Mutations of a minibinder against a DUF4158 domain-containing protein

The starting design was a minibinder of 70 residues that laid two helices against a largely helical surface of a DUF4158 domain-containing protein from Enterobacterales. All structures and binding changes described here were predicted by computation, and none was observed experimentally.

Target sequence: MKRIWDIDELAEHWSLRFEENRLLKTKPARNHLPFAVQIKFYQNTGRFPSTINEIPETPLHYLADQLEAEVSGIQDYEWSGRTGARHRREILNFQGIRRVSATDKHAFSDWLINTFYPHGSDPADATEAAFGWFQQRKVE

Starting binder sequence: MTEEERREERRKELKKLLNFLYQMILMTKSRYQEVVRAGLGNSSEGIDYRNILIALIDDYYDIKEELKKV

Backbone model:
């Protein structure tokens, strides 16, 4: 993994999305930072960290600031234990939902922004149309 | 049309889209919460609202980043 990250790259690649934040908040506070590290490390590399030393320092501090967490907290996390393994499984399931959503997201976003929105649509009408768009894709 | 006028029009367009997306996020979140409270969060309907919400949030932040570059 690259070691040097500028401010724009940190914001783009190491910022927690809304749904990522919701998922990590289901964990005890002591696990928030390690869980976030596993999510973002995986998103950036396609694999999980094996040791704390693999985690680049600047992104780690960036995540810690977002979570208002102490960086030292990652020392007690069970990276190779049952907790780490369970969290990696949860992240893979989450990423599977996002990958399916990313495919559908691209098609949905293109339809919404480039087809539906330019006709001066009201957000309430767009919300109903968005639900119909997803229902239609389930029709056999 | 000057380049400055073109950029300002683009900024206005992006800000309008951001507000539109933000309003959709609020409405979708409210509907999702209602479905979850009814015990239907893992139903087809609940999954659809969750997927819509995720897509809208990602779009919102993508447009916000684009606005910074204009």

The binder's first helix, from Leu17 to Arg31, lay along the target's Leu112, Tyr117 and the stretch from Ser121 to Glu128. Its second helix, from Ser44 to Asp62, crossed the target's Phe108, Phe131 and Phe134, with acidic side chains reaching target Lys105 and Lys138. Each round mutated the current lead, initially this design, and was compared with it.

In round 1, p.Met24Val/p.Ile52Tyr appeared highly detrimental to predicted binding. Binder Met24 had touched the target's Leu112, Pro123 and Ala126, and Ile52 its Ala130, Phe131 and Phe134, but the variant could not be placed reliably. Valine may have been too short or tyrosine too bulky; the paired mutations could not be judged separately.

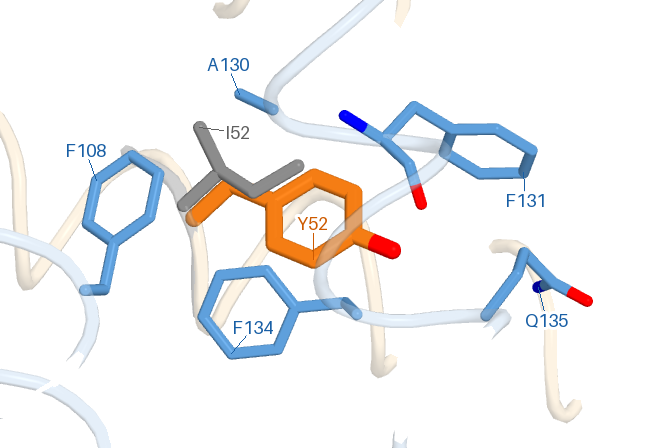
Close-up of p.Ile52Tyr on the earlier pose near target Ala130, Phe131 and Phe134, with the old side chain gray, the new one orange and target residues blue. Here and below, any dashes link polar atoms that lie close in one sampled model; the text follows the consensus of the predictions, so the two can differ.

In the p.Phe20Asp variant of round 2, predicted recognition of the target was much poorer. The binder's phenylalanine had nestled among target Tyr117, Ser121, Asp122, Pro123 and Ala126. Aspartate gave no dependable complex, probably because a small charged group could not replace the ring's broad nonpolar surface.

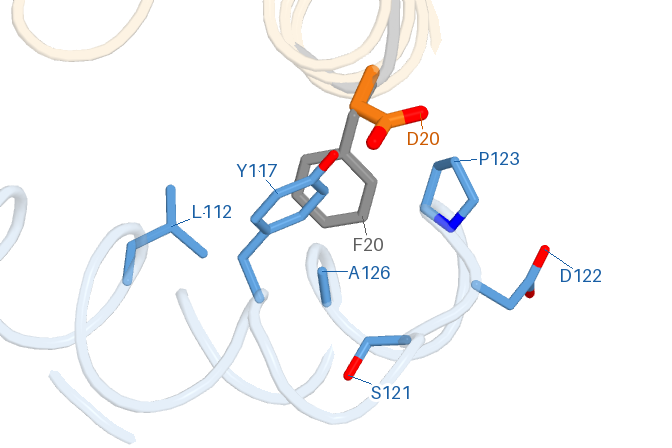
p.Phe20Asp on the earlier pose, with target Tyr117, Asp122 and Pro123.

With p.Phe20Pro in round 3, modelled binding appeared greatly diminished, and the binder's position became uncertain. Proline lacks the ring's reach toward target Tyr117 and Pro123. It also cannot donate a backbone hydrogen bond, so it may have distorted the first helix.

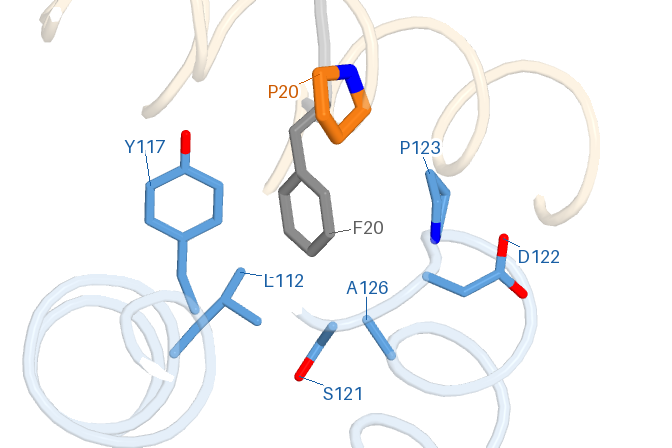
p.Phe20Pro on the earlier pose, with target Tyr117, Pro123 and Ala126.

The p.Arg31Tyr change in round 4 seemed to hurt predicted binding severely. Binder Arg31 had rested on target Thr127 and formed a salt bridge with Glu128. No credible arrangement emerged with tyrosine, which is rigid and uncharged, suggesting that the flexible, positive side chain helped secure this end of the helix.

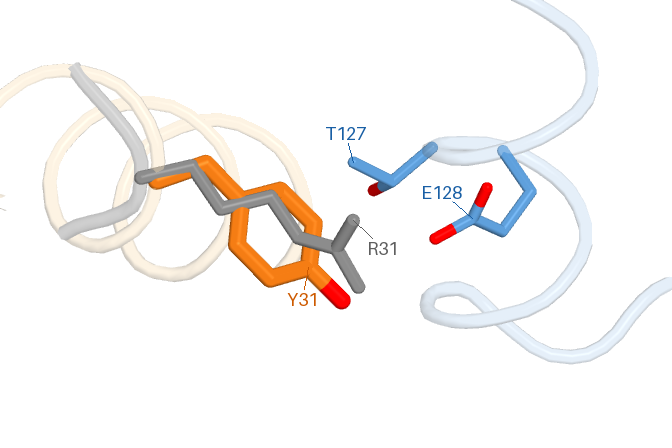
p.Arg31Tyr on the earlier pose, with target Thr127 and Glu128.

In round 5, p.Gln23Val appeared very harmful to computed binding, leaving no well-defined complex. Binder Gln23 had leaned only on target Pro123, a modest contact that hardly explained so large an effect. Valine's shorter reach and weaker preference for helices may have contributed.

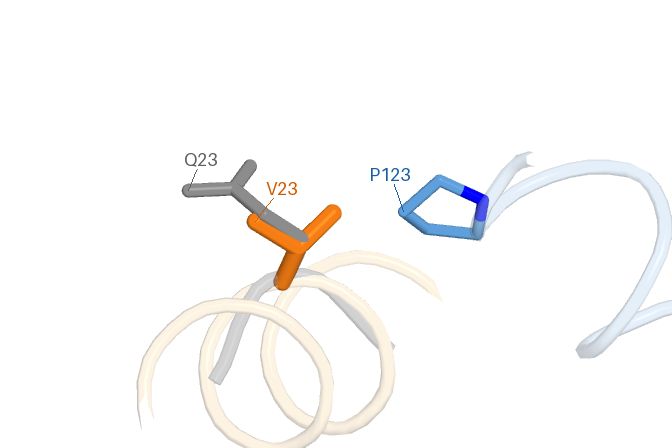
p.Gln23Val on the earlier pose, with target Pro123.

For the p.Phe20Asn variant of round 6, modelled recognition was far poorer, and the binder had no reliable placement. Asparagine resembles aspartate but is neutral, so charge alone was unlikely to explain round 2. The shared loss was the large ring between target Tyr117 and Pro123.

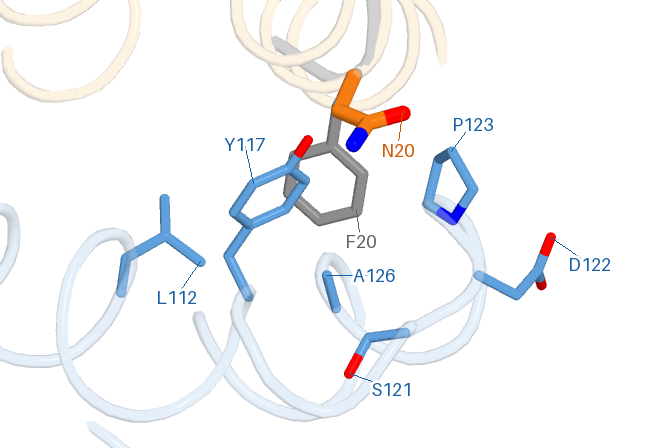
p.Phe20Asn on the earlier pose, with target Tyr117, Ser121 and Pro123.

In the presence of p.Asn51Arg/p.Asp59Asn, in round 7, predicted binding appeared diminished. The binder shifted, and Arg51 retained asparagine's contact with target Phe134 but brought a positive charge near Lys138. Binder Asn59 kept the hydrogen bond to target Ser109 while losing the Lys105 salt bridge and the Ile113 contact. Less favorable electrostatics were a plausible cause, though neither mutation was isolated.

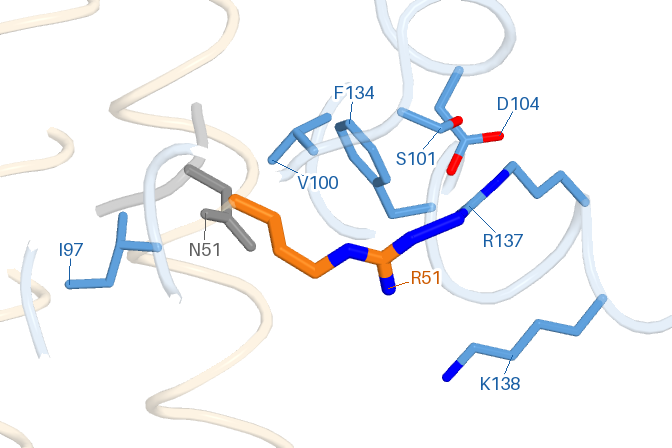
p.Asn51Arg with target Val100, Phe134 and Lys138.

The p.Ala55Gln change in round 8 seemed to hurt modelled binding badly. The binder's alanine had sat against target Lys105 and Phe108, and glutamine yielded no trustworthy complex. A methyl group allows helices to approach closely, and there was probably no room for a longer, polar side chain.

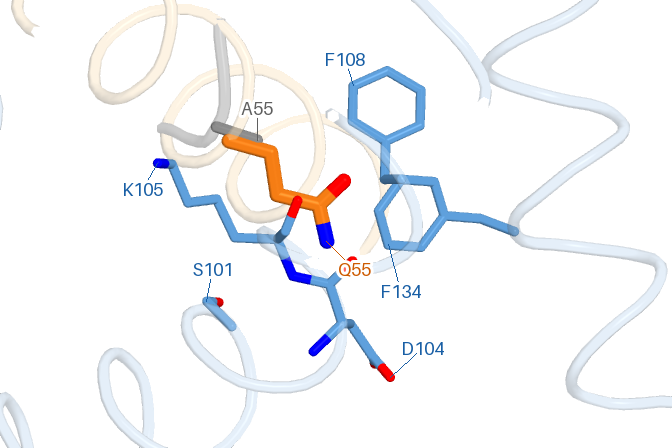
p.Ala55Gln on the earlier pose, with target Lys105, Phe108 and Phe134.

In round 9, p.Met27Ile/p.Asn42Tyr appeared beneficial to predicted binding, and the variant became the current lead. Binder Ile27 kept methionine's contacts with target Pro123 and Ala124 and added Thr127. In the binder's loop, Tyr42 reached target Gly46, where asparagine had made no lasting contact. The pose moved, and the salt bridge to target Lys105 passed from binder Asp59 to Asp58. Added packing at either site could have produced the gain.

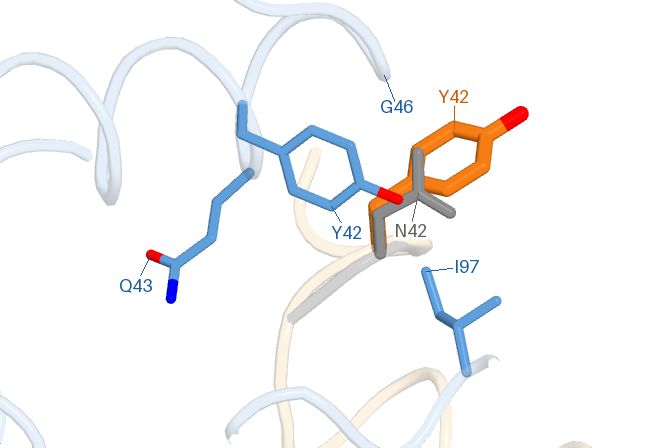
p.Asn42Tyr with target Tyr42, Gln43 and Gly46, the old binder overlaid on the new pose.

In the p.Leu17Ile/p.Glu45Met variant of round 10, computed recognition was much poorer. Binder positions 17 and 45 still touched target Tyr117 and Phe131, respectively. The binder moved, however, bringing its Lys16 against target Tyr117 and separating its Asp59 from target Ile113. These small differences did not account for the size of the decline.

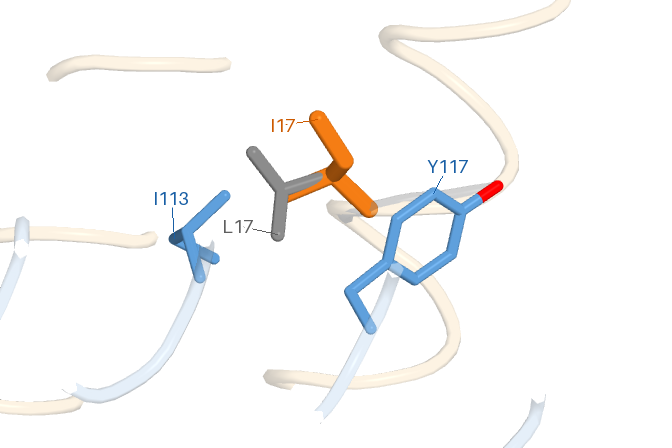
p.Leu17Ile with target Ile113 and Tyr117, the old binder overlaid on the new pose.

With p.Tyr42Phe/p.Asp48Tyr in round 11, predicted binding appeared essentially unaffected, and the lead was retained. In a shifted pose, binder Phe42 touched target Thr45 and Gly46, with a backbone hydrogen bond to the latter. Binder Tyr48 spread over target Phe131, Phe134, Gln135 and Lys138, but aspartate's hydrogen bond to Gln135 and salt bridge to Lys138 disappeared, as did the bond from binder Ser44 to that lysine. Gains and losses may have cancelled.

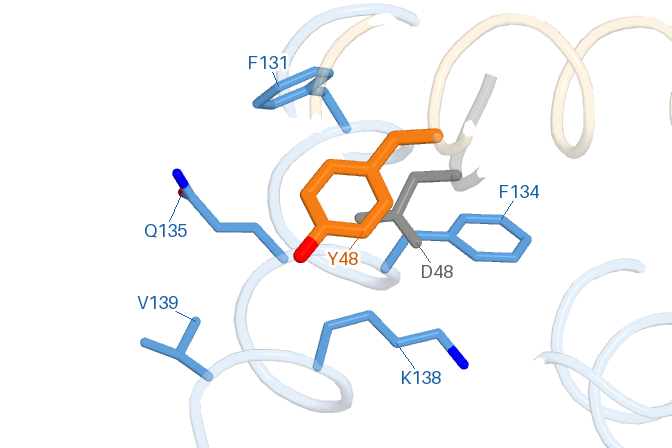
p.Asp48Tyr with target Phe131, Phe134, Gln135 and Lys138.

The p.Leu17Gln change in round 12 seemed to hurt predicted binding. Glutamine still met target Tyr117, but its polar amide was presumably a poorer partner for the ring than leucine had been. Elsewhere, binder Leu56 gained contact with target Phe108, while Asp59 lost target Ile113.

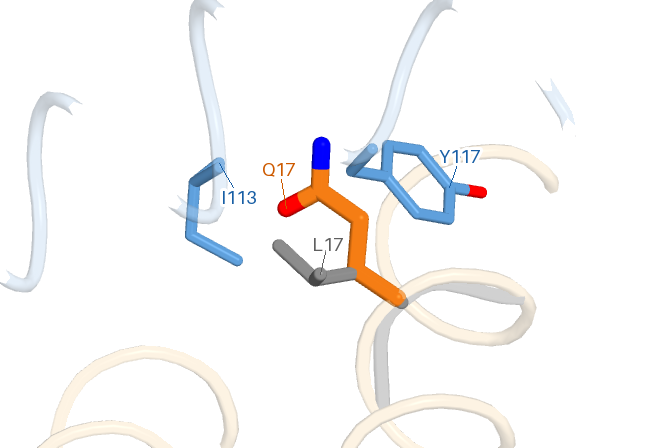
p.Leu17Gln with target Ile113 and Tyr117, the old binder overlaid on the new pose.

In round 13, p.Ile52Glu appeared strongly detrimental to modelled binding, and no convincing complex formed. The binder's isoleucine had fitted against target Ala130, Phe131 and Phe134. Burying a carboxylate there would cost its hydration without offering an opposite charge, a likely reason for the loss.

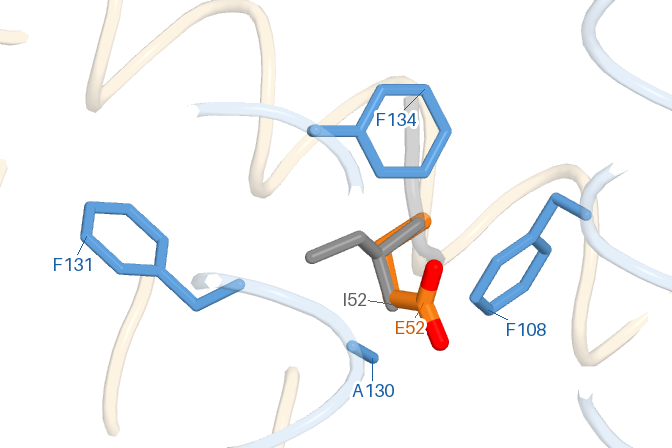
p.Ile52Glu on the earlier pose, with target Ala130, Phe131 and Phe134.

In the p.Glu45Ser/p.Ile52Thr variant of round 14, predicted recognition was far poorer, with the binding position unresolved. Binder Glu45 had lain against target Phe131, beside the patch covered by Ile52. Both replacements were smaller and carried a hydroxyl, so either may have left the target's aromatic surface poorly covered.

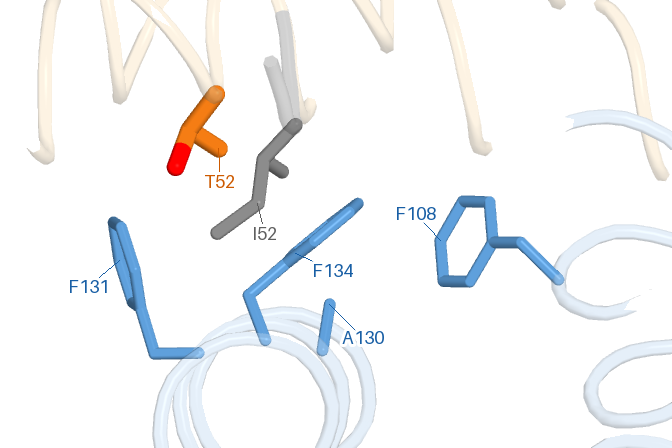
p.Ile52Thr with target Phe108, Ala130, Phe131 and Phe134.

In the presence of p.Leu17Thr/p.Phe20Tyr, in round 15, computed binding appeared sharply diminished, and the pose was indeterminate. Both original binder residues had touched target Tyr117, and Phe20 had also met Pro123 and Ala126. Tyrosine preserved the ring, but its hydroxyl may not have fitted; alternatively, the shorter, more polar threonine may have been responsible.

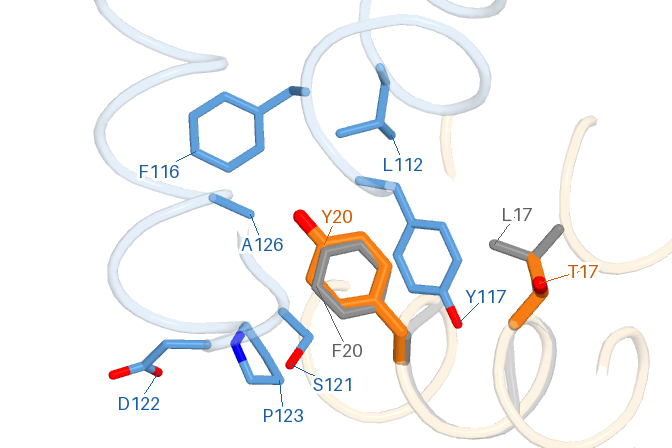
p.Leu17Thr/p.Phe20Tyr on the earlier pose, with target Leu112, Tyr117 and Pro123.

The p.Asp48Ile change in round 16 seemed to help predicted binding, and this variant became the current lead. Aspartate had touched target Phe131 and made polar links to Gln135 and Lys138. Isoleucine gave up those links and packed against Phe131, Phe134 and Gln135. Binder Phe20 also reached target Leu112, and binder Leu40 met target Arg47. A compact hydrophobic group apparently suited this aromatic surface better than a charge, whereas the larger tyrosine, alongside another mutation, had brought no net gain.

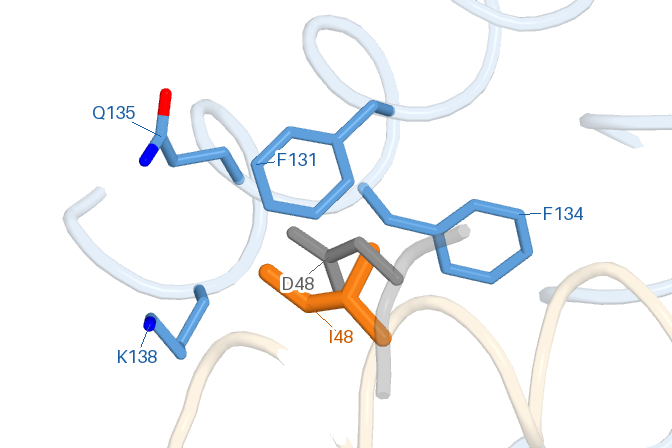
p.Asp48Ile with target Phe131, Phe134, Gln135 and Lys138.

In round 17, p.Asn51Lys appeared inconsequential for predicted binding and was not carried forward. Binder Asn51 had touched target Val100 and Phe134, and lysine kept only Phe134. Binder Ala55 gained target Lys105, while Leu40 lost target Arg47. Unlike the earlier arginine, this lysine showed no close approach to target Lys138, which may explain why its charge was tolerated.

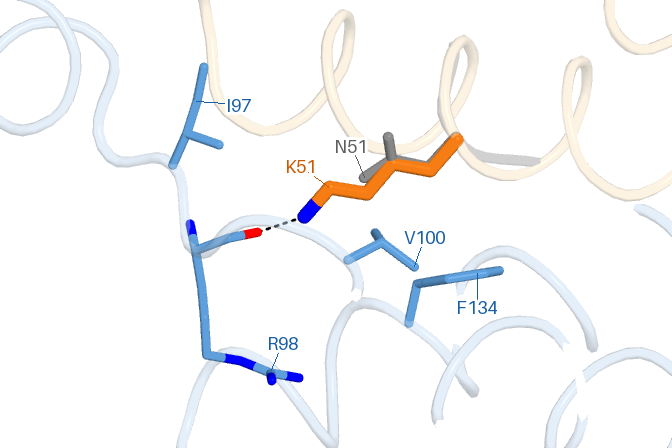
p.Asn51Lys with target Val100 and Phe134, the old binder overlaid on the new pose.

In the p.Lys16Ile/p.Met24Phe variant of round 18, modelled recognition was poorer. Binder position 16 only grazed target Tyr117 with either side chain. Binder Phe24 retained target Leu112 and Ala126, lost Pro123 and gained Thr127 and Ala130, while binder Thr28 formed a hydrogen bond to Thr127. However, binder Phe20, Ile27 and Leu40 lost target Leu112, Thr127 and Arg47, respectively. The new ring may have crowded its neighbors, although it was not tested alone.

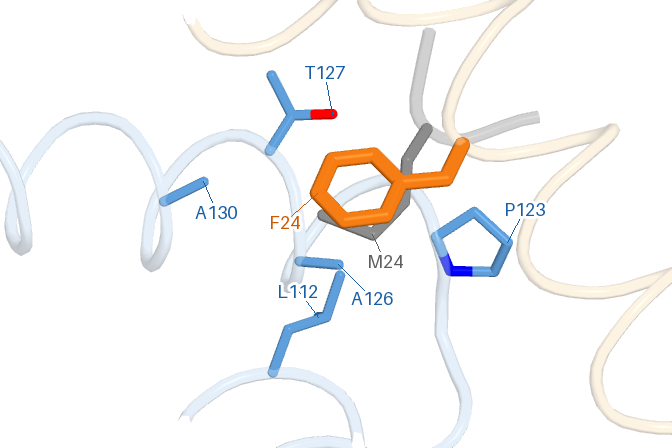
p.Met24Phe with target Leu112, Pro123, Ala126, Thr127 and Ala130.

With p.Asp59Pro in round 19, predicted binding appeared unaffected, and the lead was kept. The binder's aspartate had hydrogen-bonded to target Ser109 and touched Ile113, whereas proline merely brushed both. Binder Asp58 lost target Lys105 and Leu40 lost target Arg47, while binder Phe20 and Tyr42 gained the target's Asp122 and Tyr42, respectively. The polar contacts at this edge were perhaps dispensable, or offset by the new packing.

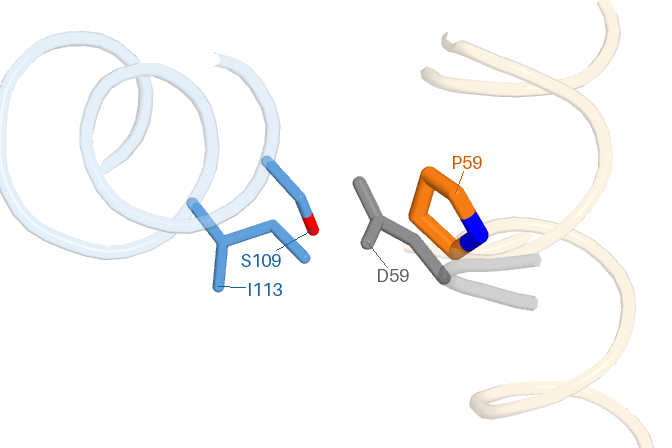
p.Asp59Pro with target Ser109 and Ile113.

The best design overall was that of round 16, carrying p.Met27Ile/p.Asn42Tyr/p.Asp48Ile. It had a confidently modelled interface and was predicted to bind far better than the starting design.

Final binder sequence: MTEEERREERRKELKKLLNFLYQMILITKSRYQEVVRAGLGYSSEGIIYRNILIALIDDYYDIKEELKKV

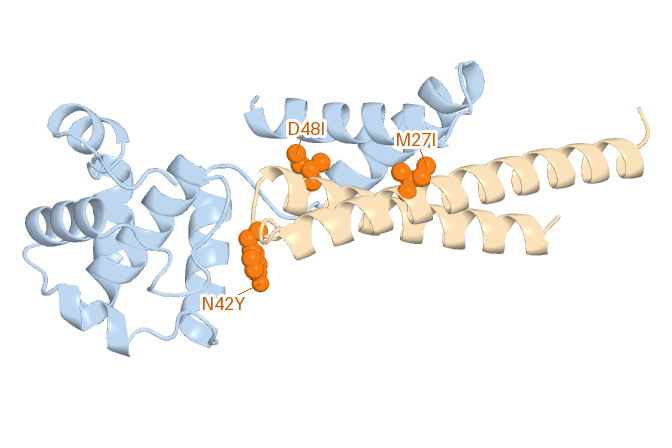
The whole final complex, with the target pale blue, the binder pale orange and side chains that differ from the start as orange spheres.

The predictions favored a binder that covered two mostly nonpolar patches with closely fitting side chains. On the first helix, they favored Phe20 among target Leu112, Tyr117 and Pro123, supported by a hydrophobic Leu17, a flexible Met24 and Gln23, with a positive Arg31 facing target Glu128. On the second, they favored isoleucine at binder positions 48 and 52 against target Phe131 and Phe134, and a small Ala55 against Phe108. Binder Ile27 and Tyr42 were favored only as a pair, and that tyrosine made no steady target contact in the final model. Binder Glu45 was replaced only within unfavorable pairs, while positions 51 and 59 each tolerated a single substitution.

The predictions argued against small polar residues or proline at binder position 20, a polar residue at 17, valine at 23, tyrosine at 31, a negative charge at 52 and a longer side chain at 55. Less certainly, they disfavored resizing Met24 or placing a positive charge close to target Lys138. Over the target's phenylalanines, well-fitted hydrophobic packing was predicted to be worth more than the salt bridge it replaced.